Designing a minibinder for a TY-Chap domain protein

The target is a TY-Chap N-terminal domain-containing protein from Actinomycetes, possibly just one domain of it. Its binding site spans several strands and the neighboring loops and helices.

Target sequence: MTGWDEFAAGLAEELAALPEGAIVKVIQSSSTSEVGPYAQFLQTADRVWAELVSDKWLNSAAQAGAAGNDLIAGAGWQLPDFQHGDNWWIELPWPIRTADYARLATMVVVGLRDALHVPAPTDLVYRAWNENTGNTPLELPALGLSRAG

Starting design, a 69-residue minibinder: MKLVKFYDEELGRYVKLVDEESAELYKSLSKEQKLEVSERMVKKYGSYGLFENDEEVREEFLKIYDEVQ

The predicted pose of the binder on its target:
Amino acid sequence: MTGWDEFAAGLAEELAALPEGAIVKVIQSSSTSEVGPYAQFLQTADRVWAELVSDKWLNSAAQAGAAGNDLIAGAGWQLPDFQHGDNWWIELPWPIRTADYARLATMVVVGLRDALHVPAPTDLVYRAWNENTGNTPLELPALGLSRAG
Amino acid sequence: MKLVKFYDEELGRYVKLVDEESAELYKSLSKEQKLEVSERMVKKYGSYGLFENDEEVREEFLKIYDEVQ
Repeated sequence: MTGWDEFAAGLAEELAALPEGAIVKVIQSSSTSEVGPYAQFLQTADRVWAELVSDKWLNSAAQAGAAGNDLIAGAGWQLPDFQHGDNWWIELPWPIRTADYARLATMVVVGLRDALHVPAPTDLVYRAWNENTGNTPLELPALGLSRAG
Repeated sequence: MKLVKFYDEELGRYVKLVDEESAELYKSLSKEQKLEVSERMVKKYGSYGLFENDEEVREEFLKIYDEVQ
């Protein structure tokens, strides 16, 4: 079982090792709605792309609300826009430093734990694949999460 | 299937479709139809363009395409 600090460290480690074309989705497993809390990432040749689900896609019980949205923005997420599927987002020119991955992981924890009220990392699962290799699955053991699917 | 990525000037964003046929169909849509396809895909898959199962996504795209006509 992984605490949030261990999750953040593992996420930073795994994101830093992703190959070009990698897609990672971290999802609350206990959600019964069609869309529950999630964060997702794309590694391209020149960018690290991250999104956090916005209230647009969440039923009212799962929404961050005004206070949660202030936390998300304060953590450094950019306001939802059409280019990013109406999700909170950040794009970082790749390569980035170890500290940048740690910051990104912290932003994810603020979003999931503090704004969206995911109760523990054990409530999360992940999916990961590489879109450039025919969606071959990726194993991300440092996350300390079960792979969904 | 071979993923097709292009910048759609009408929408002002990158669009990803699972193959060339899907991309050609998408390009034939009006702006309003493209926006509806985008909304439905994000609602179902959490994001437009981040697809794990290409066959499933293709079938869903074609269904939505027919419904917005």

The target offers aromatic surfaces at W49, W57, F82 and W129, charges at E34, K56 and E131, and hydrogen-bonding groups at Q40, Q83 and N135. Every structure and outcome here is computed rather than measured. Each candidate makes one substitution in the working design, the best version so far, and is compared with it.

1. L3K changes a binder loop leucine that rests against target E131. If this were the only difference, would predicted binding remain the same? Prediction: No, it would increase. K3 hydrogen-bonds to target N135, while binder K5 loses its salt bridge to E131. A positive, polar side chain probably suits this acidic neighborhood better than leucine. L3K joins the working design.

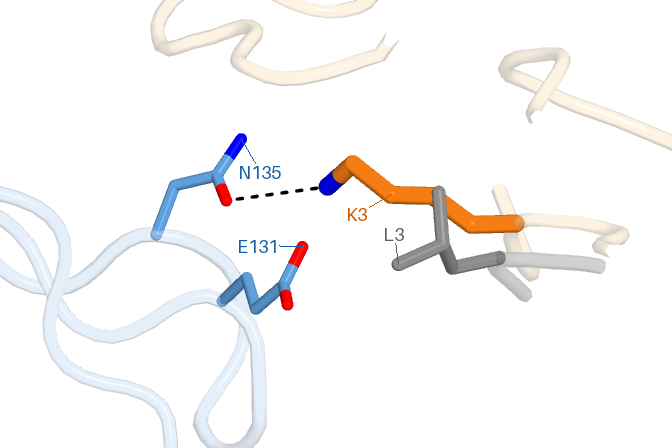
L3K, with the old side chain in gray, the new one in orange, and target E131 and N135 in blue. Only one of the repeated predictions is pictured each time, with dashes for its possible hydrogen bonds; the description keeps to bonds found in a majority of the models.

2. E39K reverses a charge in the binder's second helix, where E39 pairs with target K56, touches W57 and lies near the similarly charged D86. Is the candidate expected to bind more strongly or more weakly? Prediction: More weakly. Lysine keeps the W57 contact but loses the salt bridge, which apparently matters more than relieving repulsion from D86.

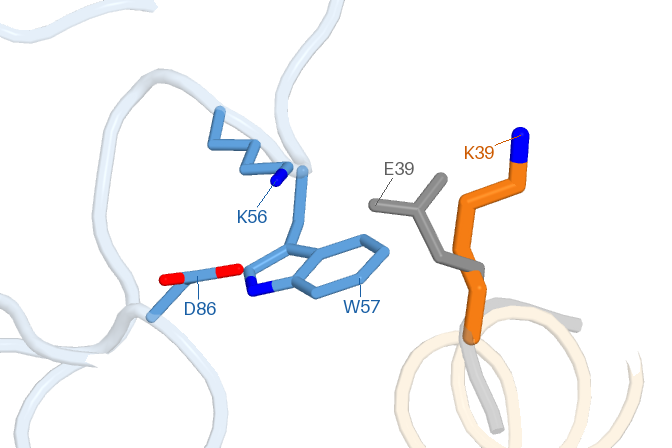
E39K beside target K56, W57 and D86.

3. D54S shortens an aspartate in the binder's third helix that hydrogen-bonds to target N135. Is modelled binding tighter or looser? Prediction: Far looser. The candidate cannot be placed reliably on the target, so its contacts are unknown. Serine may be too short to maintain the hydrogen bond.

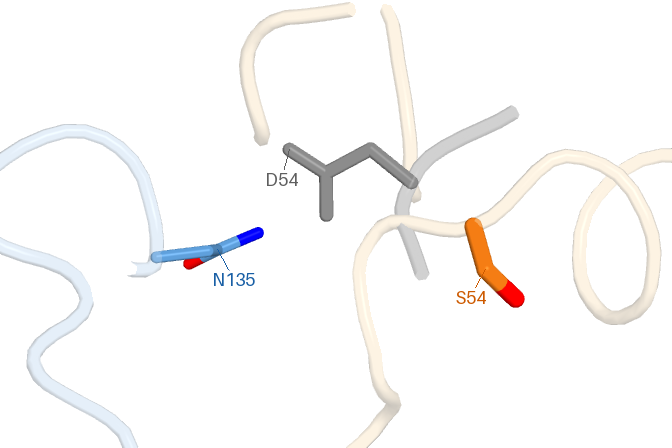
D54S with target N135.

4. V42N replaces a valine in the binder's second helix that leans on target W57. Could it boost predicted binding? Prediction: No, it likely reduces binding. Asparagine still meets W57, but binder G12 loses its backbone hydrogen bond to target Q83. A polar amide is probably a poorer partner for the tryptophan ring.

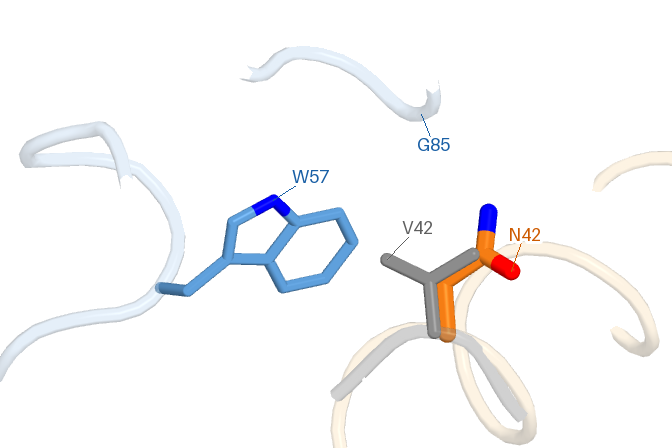
V42N near target W57 and G85.

5. F51W enlarges a binder loop residue that makes a backbone hydrogen bond to target W129. Would computed binding stay the same? Prediction: Yes, about the same. That bond survives. Binder K3 and E52 gain salt bridges to target E131 and R147 respectively, while binder E39 loses its bridge to K56. These shifts may cancel, and the working design keeps F51.

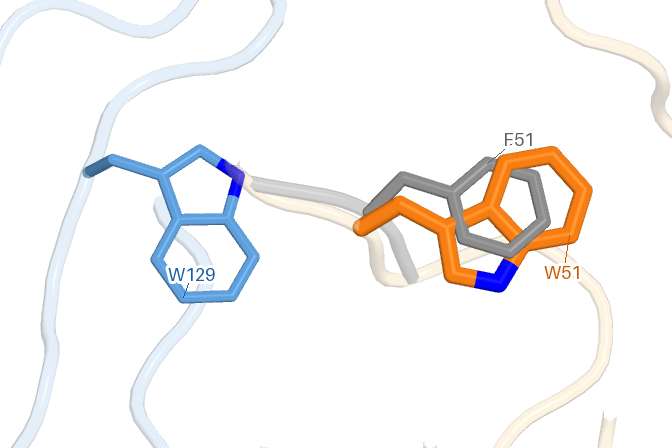
F51W alongside target W129.

6. S47T adds a methyl group to a binder loop serine that hydrogen-bonds to target Q40 and E51. Which is expected, a stronger binder or a weaker one? Prediction: A weaker one. Threonine retains the bond to E51 but not to Q40, perhaps because its branch restricts where the hydroxyl can point.

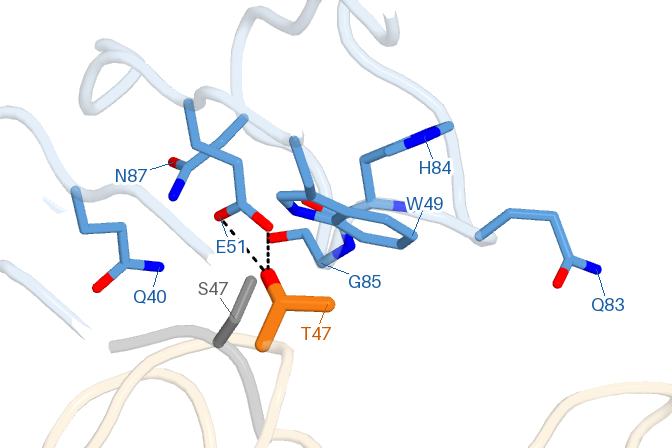
S47T among target residues including Q40, W49, E51 and H84.

7. R13F alters the binder's second strand, where arginine lies against target F82 and hydrogen-bonds to its backbone. Is the predicted hold tighter or looser? Prediction: Looser. Phenylalanine touches target F82 and Q83, and a backbone bond to Q83 passes from binder G12 to Y14. The ring cannot replace arginine's hydrogen bond, which likely explains the decline.

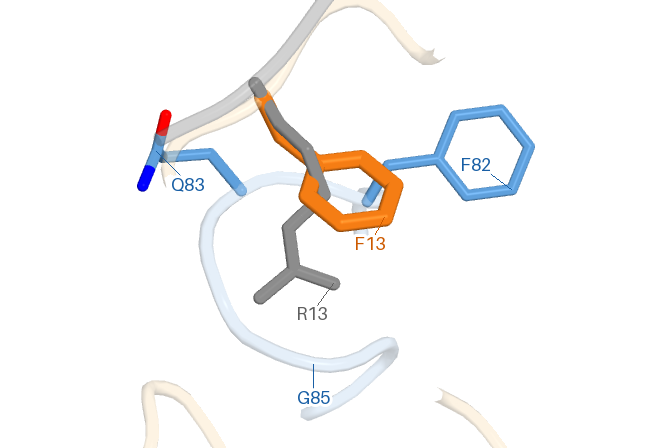
R13F with target F82, Q83 and G85.

8. F51L puts leucine at the binder loop position whose backbone bonds to target W129. Could this improve computed affinity? Prediction: No, it likely reduces it sharply. No dependable bound arrangement emerges, so there are no contacts to explain the drop.

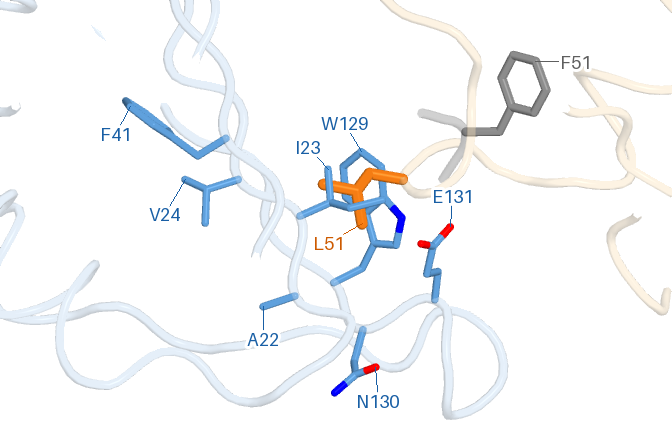
L51 of the F51L candidate laid onto the earlier design's pose, near target I23, F41, W129 and E131.

9. L35F swaps a leucine in the binder's second helix, in contact with target F82, for an aromatic ring. With only this difference, would predicted binding hold steady? Prediction: Yes, roughly. F35 also lies against F82, and binder E52 gains a salt bridge to target R147. Either hydrophobic side chain seems adequate, and L35 stays.

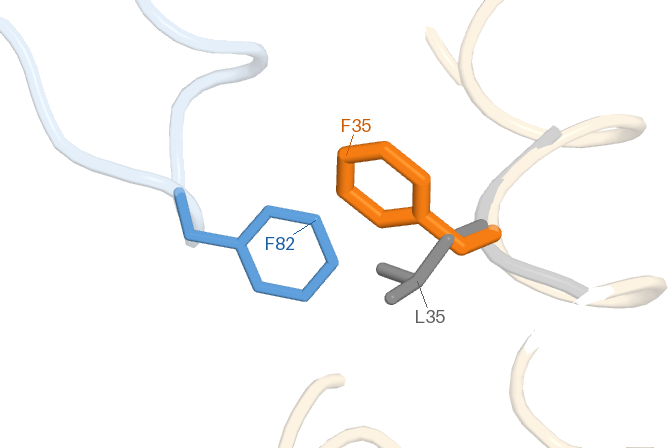
L35F next to target F82.

10. S38I replaces a serine in the binder's second helix that has no consistent contact with the target. Does modelled binding become stronger or weaker? Prediction: Stronger. Isoleucine reaches target F82, binder V42 gains contact with target G85, and the backbone bond to Q83 moves from binder G12 to Y14. Fuller hydrophobic cover for F82 is the likely benefit. S38I is carried forward alongside L3K.

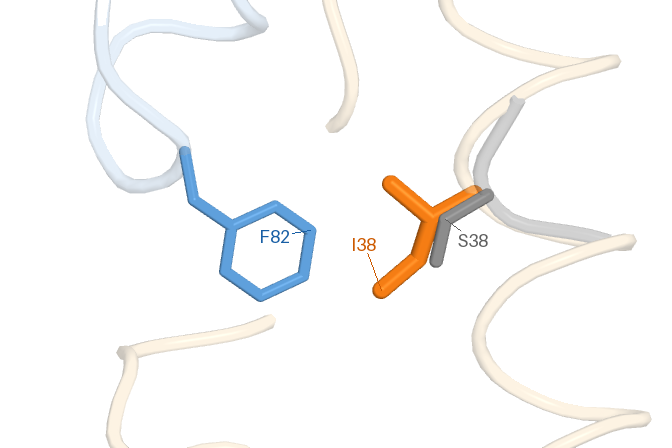
S38I and target F82.

11. G46I gives a branched side chain to a binder loop glycine that makes backbone hydrogen bonds to target Y38 and Q40. Should we expect a tighter or a looser binder? Prediction: Much looser. The complex has no trustworthy predicted geometry. Isoleucine may crowd this close approach or disfavor a backbone shape that glycine allows.

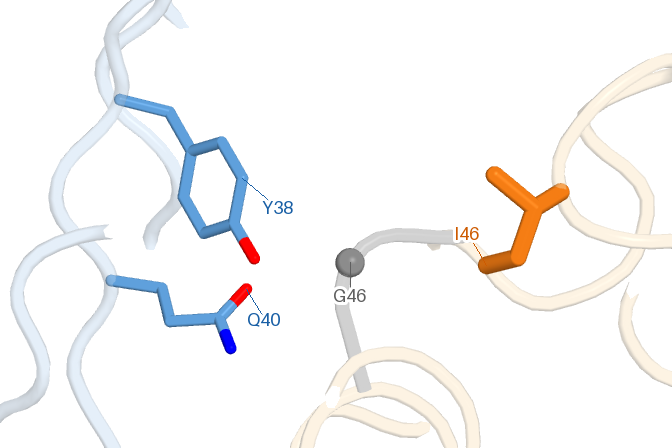
G46I laid onto the earlier design's pose, with target Y38 and Q40.

12. F51G strips the side chain from the binder loop residue whose backbone now bonds to target W129 and N135. Could this raise predicted affinity? Prediction: Yes, it likely does. Glycine only grazes those residues, binder L50 loses contact with target Q40 and L42, and binder K43 gains a salt bridge to target E34. The loop may settle differently, but the contacts do not explain why glycine helps when tryptophan is neutral and leucine very damaging. F51G enters the working design.

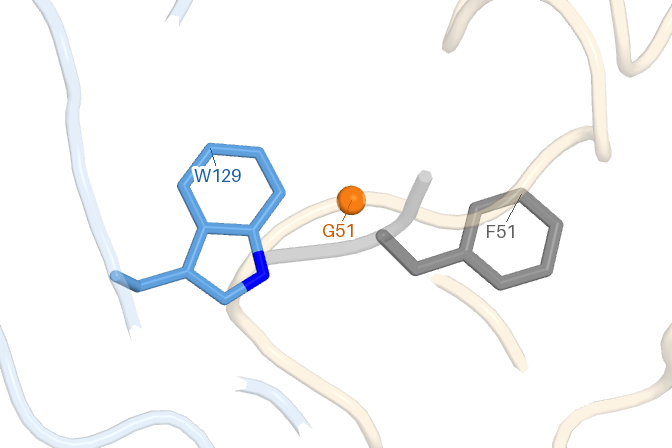
F51G beside target W129.

13. Y48I replaces a binder loop tyrosine that sits against target W49. Would computed binding be unchanged? Prediction: Yes, essentially. Isoleucine touches target I23, Q40, F41, L42, W49 and E51, a reminder that broader contact need not improve predicted binding. The working design keeps Y48.

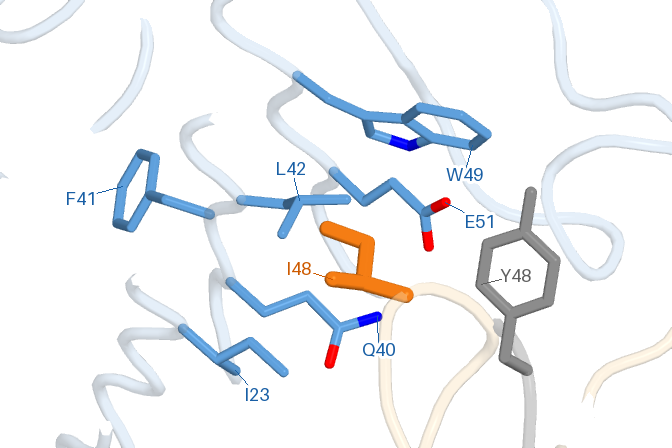
Y48I with the old binder laid onto the new pose, amid target I23, Q40, F41, L42, W49 and E51.

14. L50A trims a binder loop leucine that only brushes target W129. Is the candidate modelled as a stronger or a weaker binder? Prediction: Neither; it binds about equally. A50 makes a backbone hydrogen bond to target K25, and binder S47, Y48 and E52 gain contacts with target H84, L42 and R127 respectively. Leucine's bulk seems dispensable here, but the substitution is not adopted.

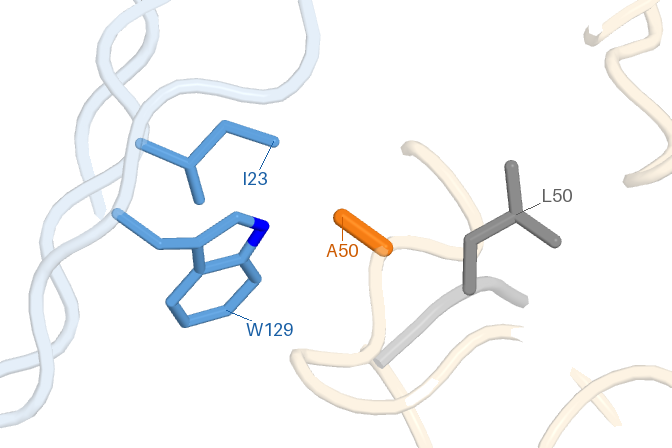
L50A near target I23 and W129.

15. G51S adds a small polar side chain where the binder loop skims target W129 and N135. Is predicted binding tighter or looser? Prediction: Neither; it roughly matches the working design. Serine makes the same glancing contact, suggesting that a very small side chain fits without contributing much. G51 stays.

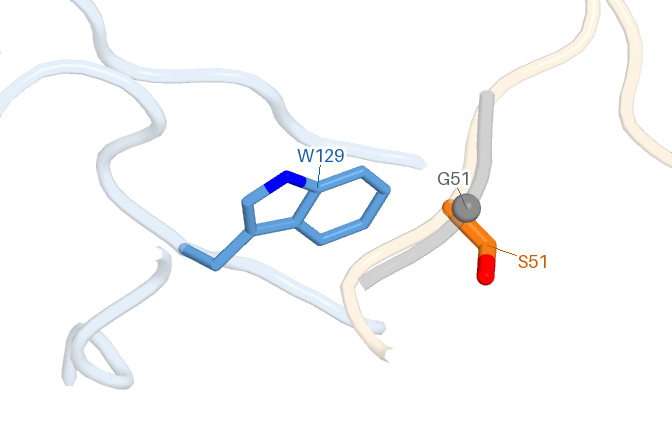
G51S with target W129.

16. K3R exchanges the binder loop lysine, hydrogen-bonded to target N135, for arginine. Could this boost modelled binding? Prediction: No, binding likely stays level. Arginine trades that bond for a salt bridge to target E131. Either long, positive side chain appears to serve, and K3 is retained.

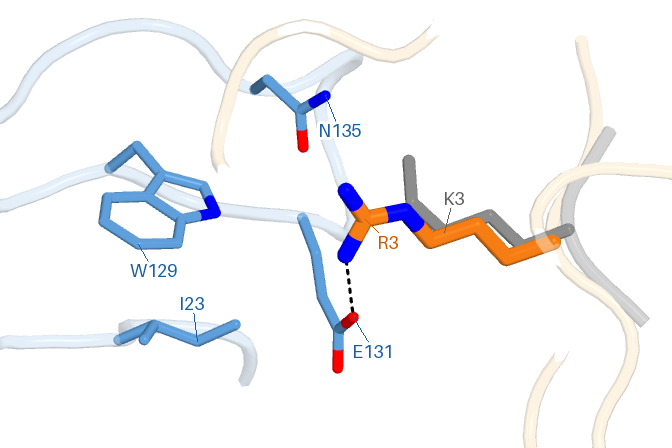
K3R among target I23, W129, E131 and N135.

17. K43W replaces a lysine in the binder's second helix that forms a salt bridge with target E34 and lies along V35 and W57. Would predicted affinity remain the same? Prediction: No, it would decrease. Tryptophan touches the same residues but has no charge to offer E34, and its bulk apparently does not compensate.

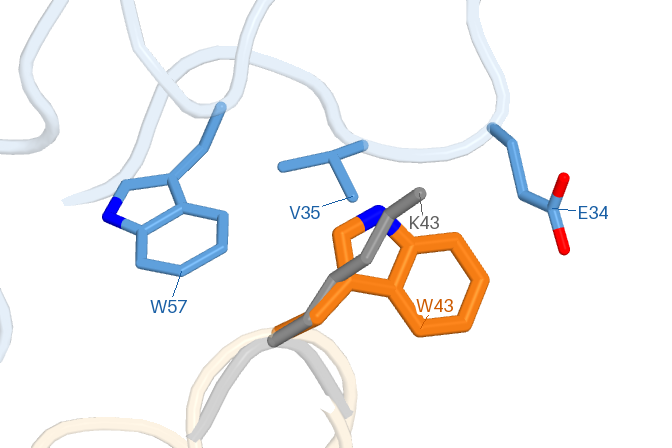
K43W beside target E34, V35 and W57.

18. R13H shortens the binder strand arginine that contacts target F82 and Q83 and hydrogen-bonds to the F82 backbone. Is stronger or weaker binding expected? Prediction: Weaker. Histidine still touches F82 but loses the hydrogen bond and the Q83 contact, and binder Y14 loses its backbone bond to Q83. As with phenylalanine, a ring seems unable to match arginine's reach as a hydrogen-bond donor.

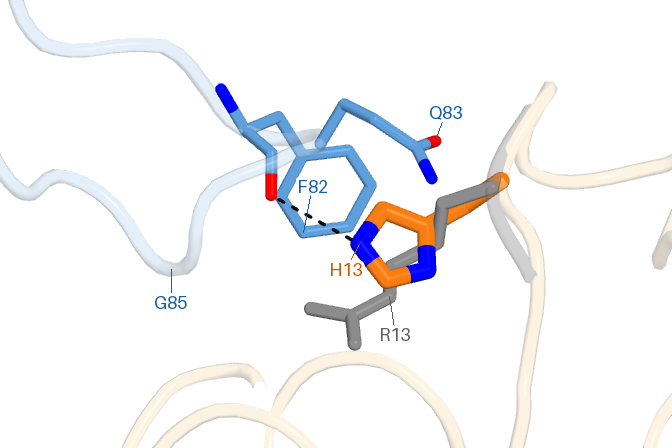
R13H near target F82, Q83 and G85.

The best design of the series combines L3K, S38I and F51G. It is predicted to bind far better than the starting design, and its interface is modelled with confidence.

Final sequence: MKKVKFYDEELGRYVKLVDEESAELYKSLSKEQKLEVIERMVKKYGSYGLGENDEEVREEFLKIYDEVQ

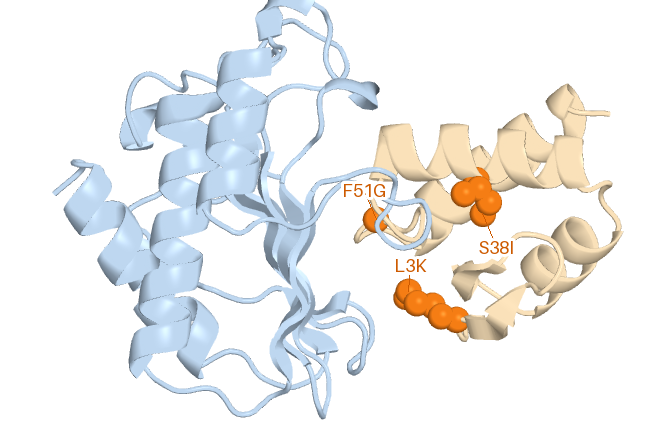
The whole final complex, with the target in pale blue, the binder in pale orange and the substituted positions 3, 38 and 51 as orange spheres.

So what does this target want? The predictions favor hydrophobic cover around target F82, supplied by binder L11, L35 and I38, with phenylalanine tolerated at 35. Beside that patch they favor arginine at binder position 13, bonding to the F82 backbone, while Y14 makes a backbone bond to target Q83. Around target W57 they favor a nonpolar binder V42 flanked by complementary charges: binder E39 for target K56, and binder K43 for target E34.

Near target E131 and N135, the predictions favor lysine or arginine at binder position 3 and aspartate at 54. The binder's central loop does best with glycine at 46, serine at 47 and glycine or serine at 51, and it tolerates isoleucine at 48 or alanine at 50. The largest predicted losses come from isoleucine at 46, leucine at 51 and serine at 54. The predictions also argue against reversing the charge at binder position 39, placing asparagine at 42 or threonine at 47, and trading the long, positive side chains at 13 and 43 for rings.